Engineer: The site on the twitching motility protein PilT mixes greasy helix and strand surfaces with charged side chains. How can a nanobody cover the former without burying the latter unpaired?

The target sequence is MSLVLDAGALLAIDRRDRQVGAILRVAQQERIAVRTSPAAVAQVWRHGARQAQLAKILAGVAAPPLDLETGRRLGALLGVAGGSDVVDAHVASLARADDRVLTSDPDDLRDLLDALAVEADVVRV

The starting nanobody is QVQLVESGGALVQPGGSLRLSCAASGFFLNLARSRWYRQAPGKEREWVAGMAPQTGSTSYEDSVKGRFTISRDDARNTVYLQMNSLKPEDTAVYYCNVDLLVNYWGQGTQVTVSS

Structure prediction before any mutation:
């Protein structure tokens, strides 16, 4: 079990959303791994001095790189799923069975997870 | 701290109804998968009903389908099990289970169906 965050979840952290805050506190207490895409970070990161809560949370979050091999795998995934959102594809690719994906737009993530044949719960935040 | 407190267990006659409650604190229940389990004397704990996070898609063990209903009240942060047409074989301790990131369990509530 691990927790995967998309850009919408990162925005919710930045806004100090109570539900996302509560689940991240549980993740820390239970030592649950938290992952996100560096590309999702790029979508929300603007001014670090004004984003202290996001900066604090990201210090404990793993962000696997989007290298050339990953880029090829994501392109193939998007071809199967019929989409074009590379960031959502990278986020979906981080999920494993029994993981939980936090997103502001679950429909796109669910389509990508279905194409990957990954049984992860998608939770709207 | 995450806590689950079950209530509503009682002695009822066959054919009767009960509603079990599981009040959650320390997290938001709609972000978790909720389940009810039961354990009859001398038997293994068995799954009874489940509810998906958010959408609330439900599932049931075959022997309770059409008689039991799982539901969730997000404002009260509580999950329920409505049990209708109760039979003596429904006699058990009923447990609330919540799968947020790890599994949490309540202490259980006794349901006894007897004449």
């Amino acid at each position: 079990m691990s927790l995967v965050l998309d850009a919408g979840a990162l925005l919710a952290i930045d806004r100090r959303d109570r539900q996302v805050g509560a689940i991240l506190r549980v993740a820390q207490q239970e030592r649950i791994a938290v992952r996100t895409s560096p590309a999702a970070v790029a979508q929300v990161w603007r001014h670090g001095a004004r984003q202290a809560q996001l900066a604090k949370i990201l210090a404990g979050v793993a962000a696997p790189p989007l290298d050339l091999e990953t880029g090829r795998r994501l392109g193939a995934l998007l071809g199967v799923a019929g989409g074009s959102d590379v960031v959502d594809a990278h986020v979906a690719s981080l999920a494993r069975a029994d993981d939980r994906v936090l997103t502001s737009d679950p429909d796109d993530l669910r389509d990508l997870l279905d194409a990957l044949a990954v049984e992860a719960d998608v939770v709207r935040v | 701290q995450v806590q689950l407190v079950e209530s509503g267990g009682a002695l009822v006659q066959p054919g009767g109804s009960l509603r079990l409650s599981c009040a959650a604190s320390g997290f938001f229940l709609n972000l978790a998968r909720s389940r009810w389990y039961r354990q009859a004397p001398g038997k293994e704990r068995e799954w009874v009903a489940g509810m998906a996070p958010q959408t609330g898609s439900t599932s049931y063990e075959d022997s309770v389908k059409g008689r039991f209903t799982i539901s969730r009240d997000d404002a009260r942060n509580t999950v329920y099990l409505q049990m209708n047409s109760l039979k003596p074989e429904d006699t058990a301790v009923y447990y609330c289970n919540v799968d947020l990131l790890v599994n949490y369990w309540g202490q259980g509530t006794q349901v006894t169906v007897s004449s």

Analyst: Every structure and outcome here is computed, not measured. Numbering runs sequentially along each chain, with no antibody scheme. Each variant mutates the nanobody and is compared with the template, the best design so far.

Engineer: In CDR1, Phe28 rests against target Arg18, Gln19 and Ala22. Does Phe28Leu undermine what the template does well?

Analyst: No, it is predicted to keep pace, and the template stays. Of those three, leucine reaches only Gln19. Binder Leu100 loses its contacts, but new ones elsewhere, including a salt bridge from binder Asp99 to target Arg100, may compensate.

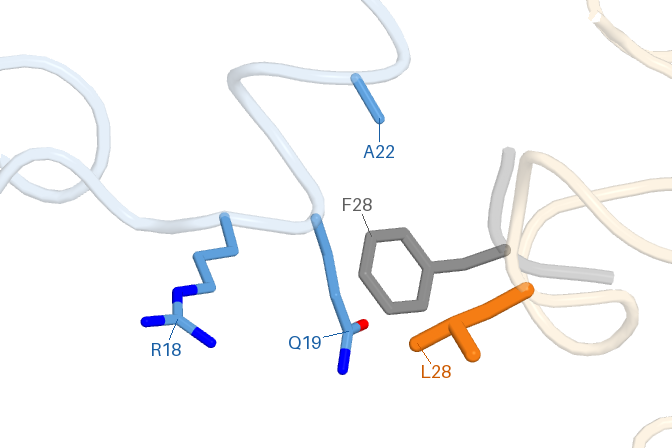
Phe28Leu beside target Arg18, Gln19 and Ala22, with the old side chain gray, the new one orange and target residues blue. Here and below, any dashes link polar atoms that lie close in one sampled model; the text goes by what most predictions agree on, which may be fewer bonds.

Engineer: Arg33 in CDR1 forms a salt bridge with target Asp121. Does Arg33Ala compromise recognition?

Analyst: No, predicted recognition is about the same, so arginine stays. Alanine makes no lasting contact, suggesting the bridge adds little here, perhaps because pairing charges means stripping their water.

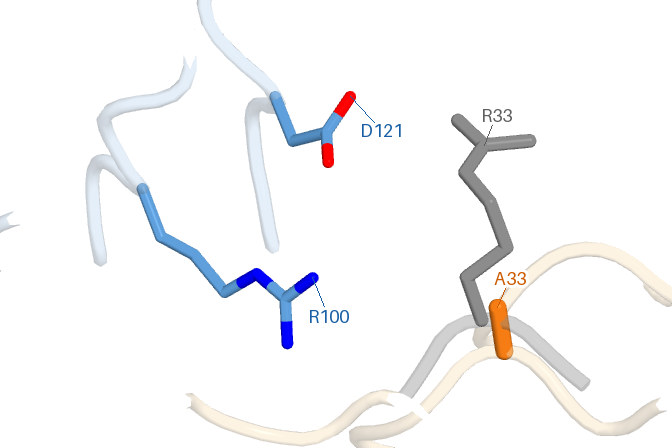
Arg33Ala with target Arg100 and Asp121.

Engineer: Leu100 in CDR3 touches target Ile23 and Val26, with a backbone hydrogen bond to target Arg100. Would binding suffer with Leu100Tyr?

Analyst: No, predicted binding improves, and this becomes the template. Tyrosine keeps those contacts and hydrogen-bonds to the backbone of target Ile23, while binder Leu101 gains target Leu3. A ring with a polar tip probably suits this helix by covering its side chains and engaging its backbone.

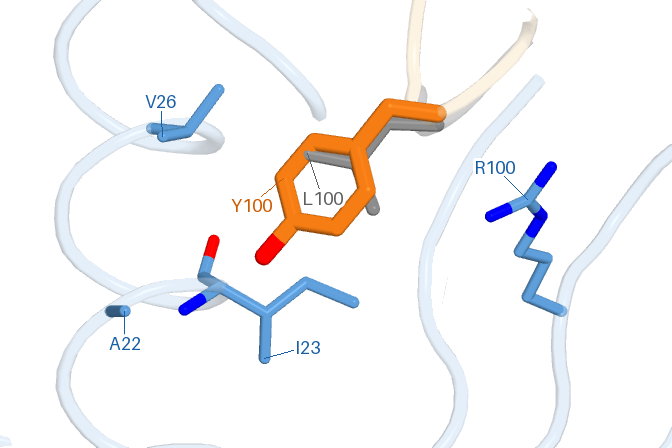
Leu100Tyr with target Ala22, Ile23, Val26 and Arg100.

Engineer: Phe28 still lies against target Arg18, Gln19 and Ala22. How would Phe28Leu fare on this template?

Analyst: Likely far worse, so phenylalanine stays. No reliable binding arrangement emerges, leaving no contacts to explain it. The same mutation was neutral earlier, so its cost seems to depend on the surrounding sequence.

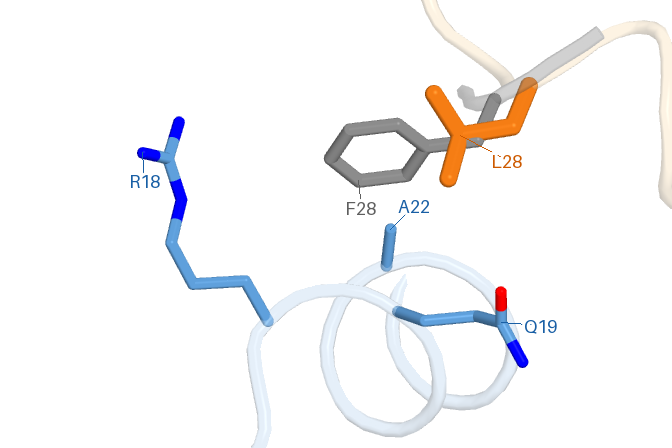
Phe28Leu with target Arg18, Gln19 and Ala22.

Engineer: Gln54 in CDR2 contacts target Val123 and Arg124 and hydrogen-bonds to the latter's backbone. Should I expect Gln54Asn to boost binding?

Analyst: Yes, a boost is predicted, and it carries forward. Asparagine keeps those interactions. Binder Leu31 gains contact with target Ile23 and Val123, and binder Pro53 with Val123, though binder Tyr104 loses its hydrogen bond to target Glu30. The shorter amide may draw the loops closer.

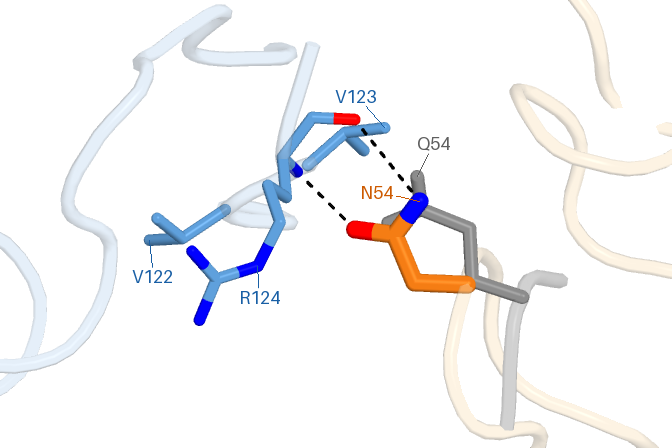
Gln54Asn with target Val122, Val123 and Arg124.

Engineer: Binder Tyr100 covers target Ile23 and Val26 and bonds to the Ile23 backbone. Would Tyr100Phe hold on more firmly?

Analyst: No, far less firmly in the prediction, so tyrosine stays. The ring still packs, but that hydrogen bond disappears, as does binder Leu31's backbone bond to target Arg100. Only a hydroxyl is removed, so it probably anchors the loop.

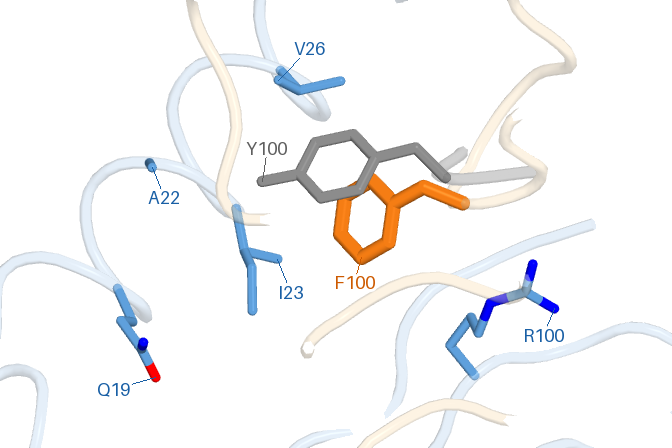
Tyr100Phe with target Gln19, Ala22, Ile23, Val26 and Arg100.

Engineer: Leu31 in CDR1 touches target Gln19, Ile23 and Val123 and bonds through its backbone to target Arg100. Thr55 in CDR2 has no stable contact. Does Leu31Phe/Thr55Ser undermine the template?

Analyst: No, it is predicted to build on it, and both mutations carry forward. Phenylalanine keeps leucine's partners and adds target Val20, Leu102 and Val125, while serine makes no stable contact. Fuller coverage of the hydrophobic patch between helix and strands is plausible, but neither mutation is isolated.

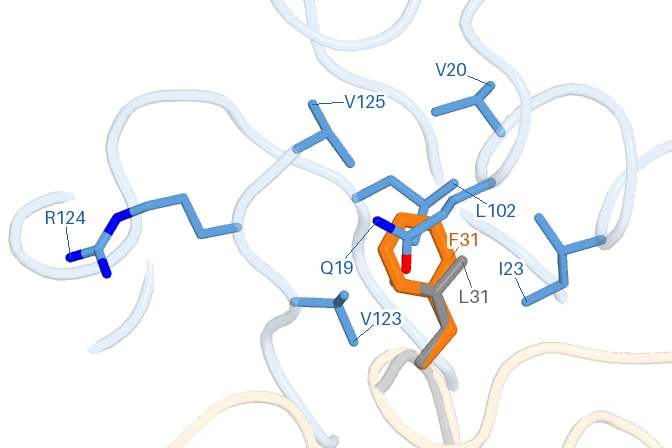
Leu31Phe with target Gln19, Val20, Ile23, Leu102, Val123, Arg124 and Val125.

Engineer: Binder Arg33 still pairs with target Asp121. Does Arg33Ile compromise recognition?

Analyst: Yes, severely in the prediction, so arginine stays. Isoleucine only grazes target Arg100 and Asp121, and binder Phe31 and Tyr100 lose their backbone bonds to that arginine. Since alanine was tolerated earlier, either a branched, greasy group disturbs this charged spot or this template depends more on the bridge.

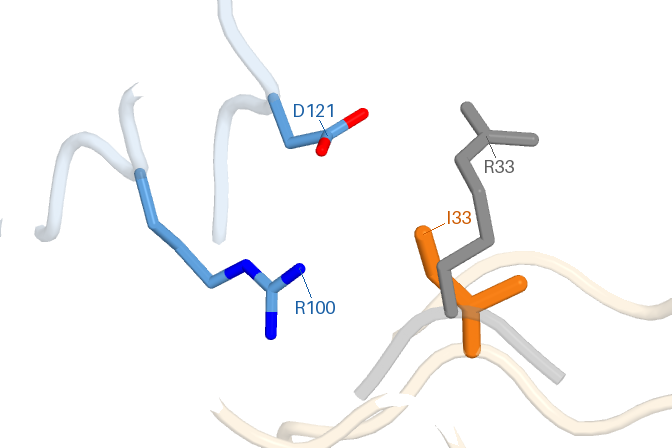
Arg33Ile with target Arg100 and Asp121.

Engineer: Binder Phe31 covers the hydrophobic patch, and Tyr100 grips the helix at target Ile23 and Val26. Would binding suffer with Phe31Ile/Tyr100Phe?

Analyst: Yes, predicted binding suffers greatly, and the template stands. No dependable complex emerges. Losing the hydroxyl was already costly alone, so isoleucine's share is unknown.

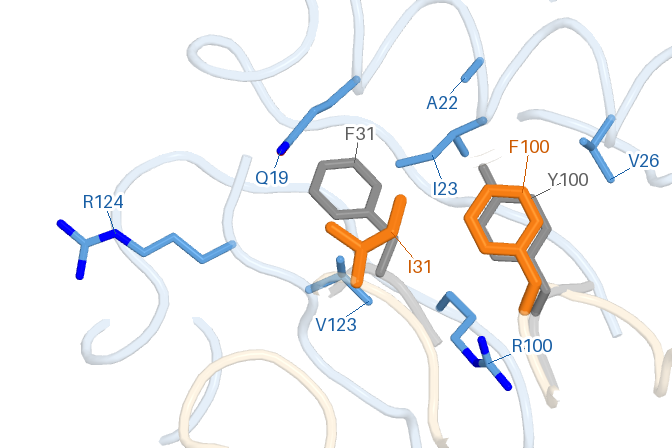
Phe31Ile/Tyr100Phe with target Gln19, Ala22, Ile23, Val26, Arg100, Val123 and Arg124.

Engineer: Ala32 in CDR1 just brushes target Arg100. How would Ala32Leu fare?

Analyst: Likely far worse, so alanine stays. The prediction finds no convincing placement. Extra bulk may crowd the loop between binder Phe31 and Arg33, though no contacts confirm that.

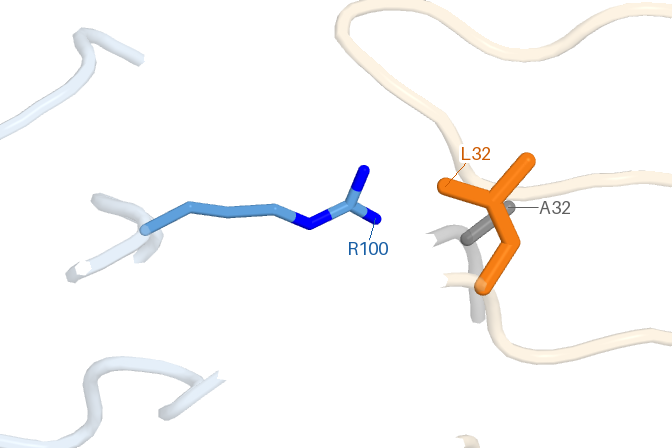
Ala32Leu with target Arg100.

Engineer: Val102 in CDR3 leans on target Glu30. Should I expect Val102Ile to boost binding?

Analyst: No, expect no real change, and valine stays. Isoleucine keeps that contact, and binder Leu101 picks up target Leu3. The extra carbon probably finds little to bury beside a glutamate.

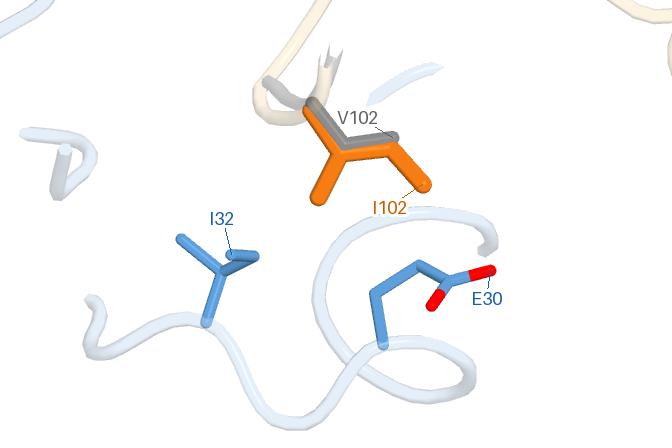
Val102Ile with target Glu30 and Ile32.

Engineer: Binder Tyr100 still bonds to the backbone of target Ile23. With Phe31 present, would Tyr100Phe hold on more firmly?

Analyst: No, the predicted hold is again far weaker, so tyrosine stays. Packing survives, but that bond goes. Binder Asn30 also loses its bond to target Gln19, and Phe31 loses target Val20 and Arg100, suggesting the hydroxyl helps seat CDR1 too.

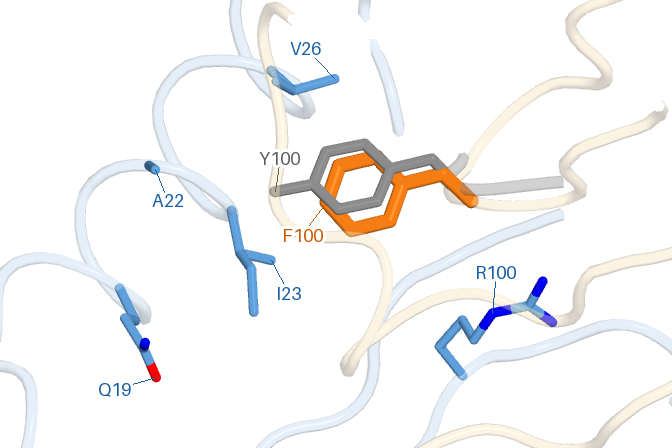
Tyr100Phe with target Gln19, Ala22, Ile23, Val26 and Arg100.

Engineer: Next to Tyr100 on the helix, binder Leu101 nestles among target Met1, Ile23, Val26, Ala27 and Ile32. Does Tyr100Gln/Leu101His undermine the template?

Analyst: Yes, heavily according to the prediction, and neither is kept. No trustworthy arrangement appears. Two more polar side chains probably suit this greasy surface poorly, but their effects cannot be separated.

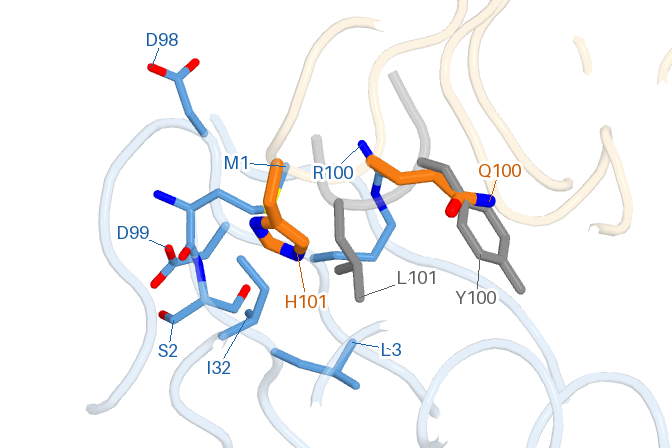
Tyr100Gln/Leu101His laid onto the earlier design's pose, with target Met1, Ser2, Leu3, Ile32, Asp98, Asp99 and Arg100.

Engineer: Asp99 in CDR3 meets target Arg100 through a salt bridge and a backbone hydrogen bond. Does Asp99Phe compromise recognition?

Analyst: No, predicted recognition is essentially unaffected, and aspartate stays. Phenylalanine keeps the backbone bond and settles against target Met1 and Asp98, which may offset the lost bridge.

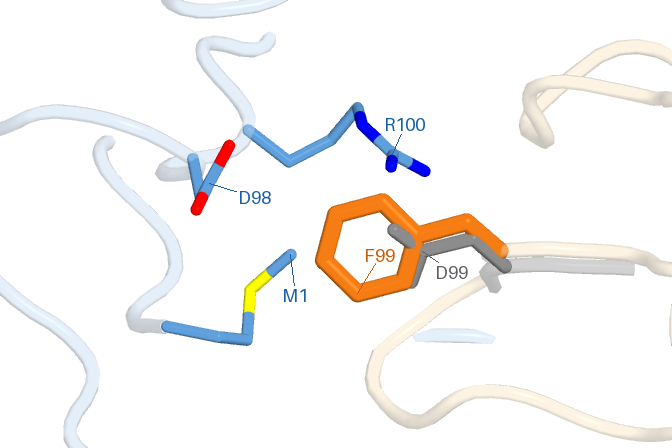
Asp99Phe with target Met1, Asp98 and Arg100.

Engineer: Phe27 in CDR1 has no persistent target contact. Would binding suffer with Phe27Met?

Analyst: No, predicted binding improves, and this becomes the template. Methionine makes no persistent contact either. Binder Leu101 gains target Leu3, while Tyr100 loses its backbone bond to target Arg100. These shifts don't explain the gain, which may come from loop shape.

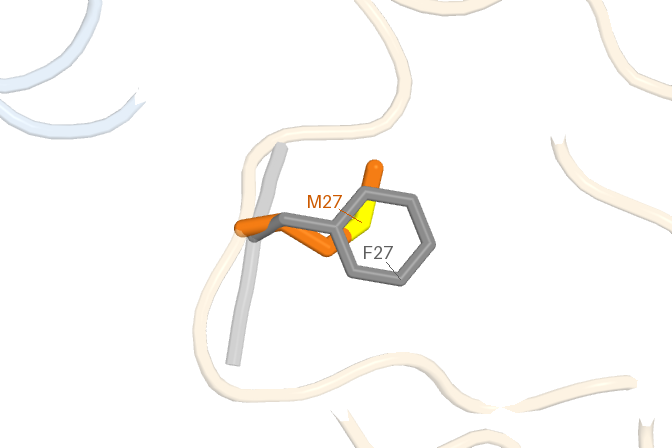
Phe27Met, with no target residue close enough to draw.

Engineer: Binder Ala32 skims target Arg100, and Val102 touches target Glu30. How would Ala32Met/Val102His fare?

Analyst: Likely far worse, so the template stands. The complex has no well-defined arrangement. Crowding at position 32 would fit the leucine result, but histidine could also contribute.

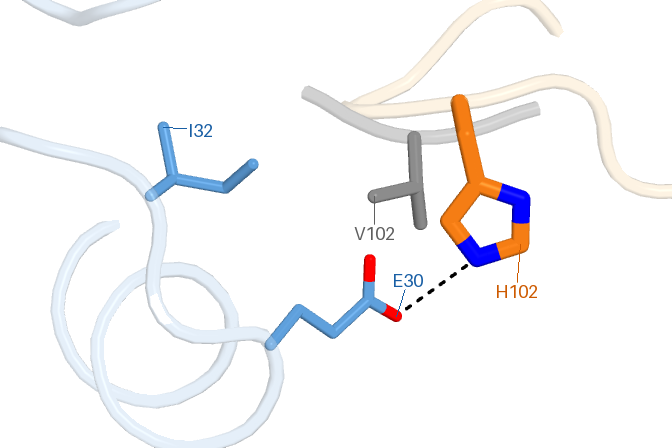
Val102His with target Glu30 and Ile32.

Engineer: Asn30 in CDR1 hydrogen-bonds to target Gln19. Should I expect Asn30Trp to boost binding?

Analyst: No, expect a decline, so asparagine stays. Tryptophan still bonds to Gln19 and packs against it and target Ile23, Val123 and Val125. However, binder Phe31 trades target Gln19 and Val20 for other contacts, and binder Phe28 shifts off target Arg18. The large ring seems to displace neighbours that already fit.

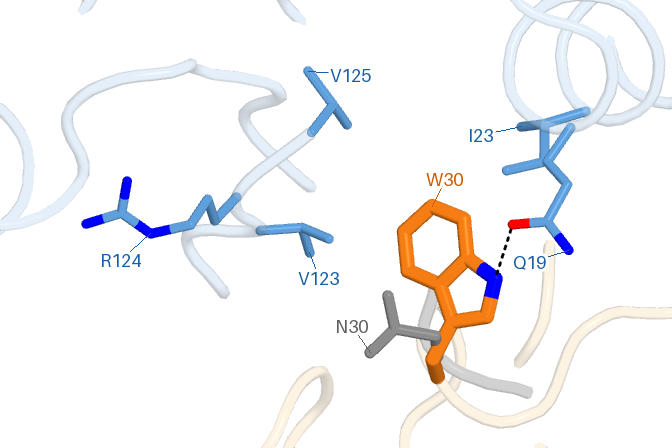
Asn30Trp with target Gln19, Ile23, Val123, Arg124 and Val125.

Engineer: Which design is best overall?

Analyst: The one carrying Phe27Met/Leu31Phe/Gln54Asn/Thr55Ser/Leu100Tyr. It is predicted to bind far better than the start, with a confidently modelled interface.

Its sequence is QVQLVESGGALVQPGGSLRLSCAASGMFLNFARSRWYRQAPGKEREWVAGMAPNSGSTSYEDSVKGRFTISRDDARNTVYLQMNSLKPEDTAVYYCNVDYLVNYWGQGTQVTVSS

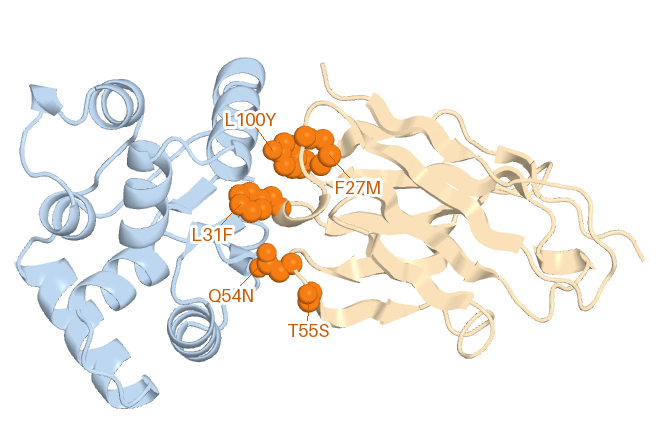
The final complex, with the target pale blue, the binder pale orange and side chains that differ from the start as orange spheres.

Engineer: What does this target want from a binder?

Analyst: The predictions favor hydrophobic coverage held by well-placed hydrogen bonds. The clearest preference is tyrosine at binder position 100, bonding to the backbone of target Ile23. Binder Phe28 lies along the helix, Phe31 spans the patch from target Val20 to Val125, and Leu101 covers target Met1, Leu3 and Ile32. Short amides suit binder positions 30 and 54, facing target Gln19 and the Arg124 backbone. Methionine is favored at binder position 27 for unclear reasons, while 99 and 102 allow some latitude.

On the binder, the predictions argue against removing the Tyr100 hydroxyl, shrinking Phe28 once that tyrosine is present, enlarging Ala32, replacing Arg33 with isoleucine, making positions 100 and 101 polar together, or putting tryptophan at 30.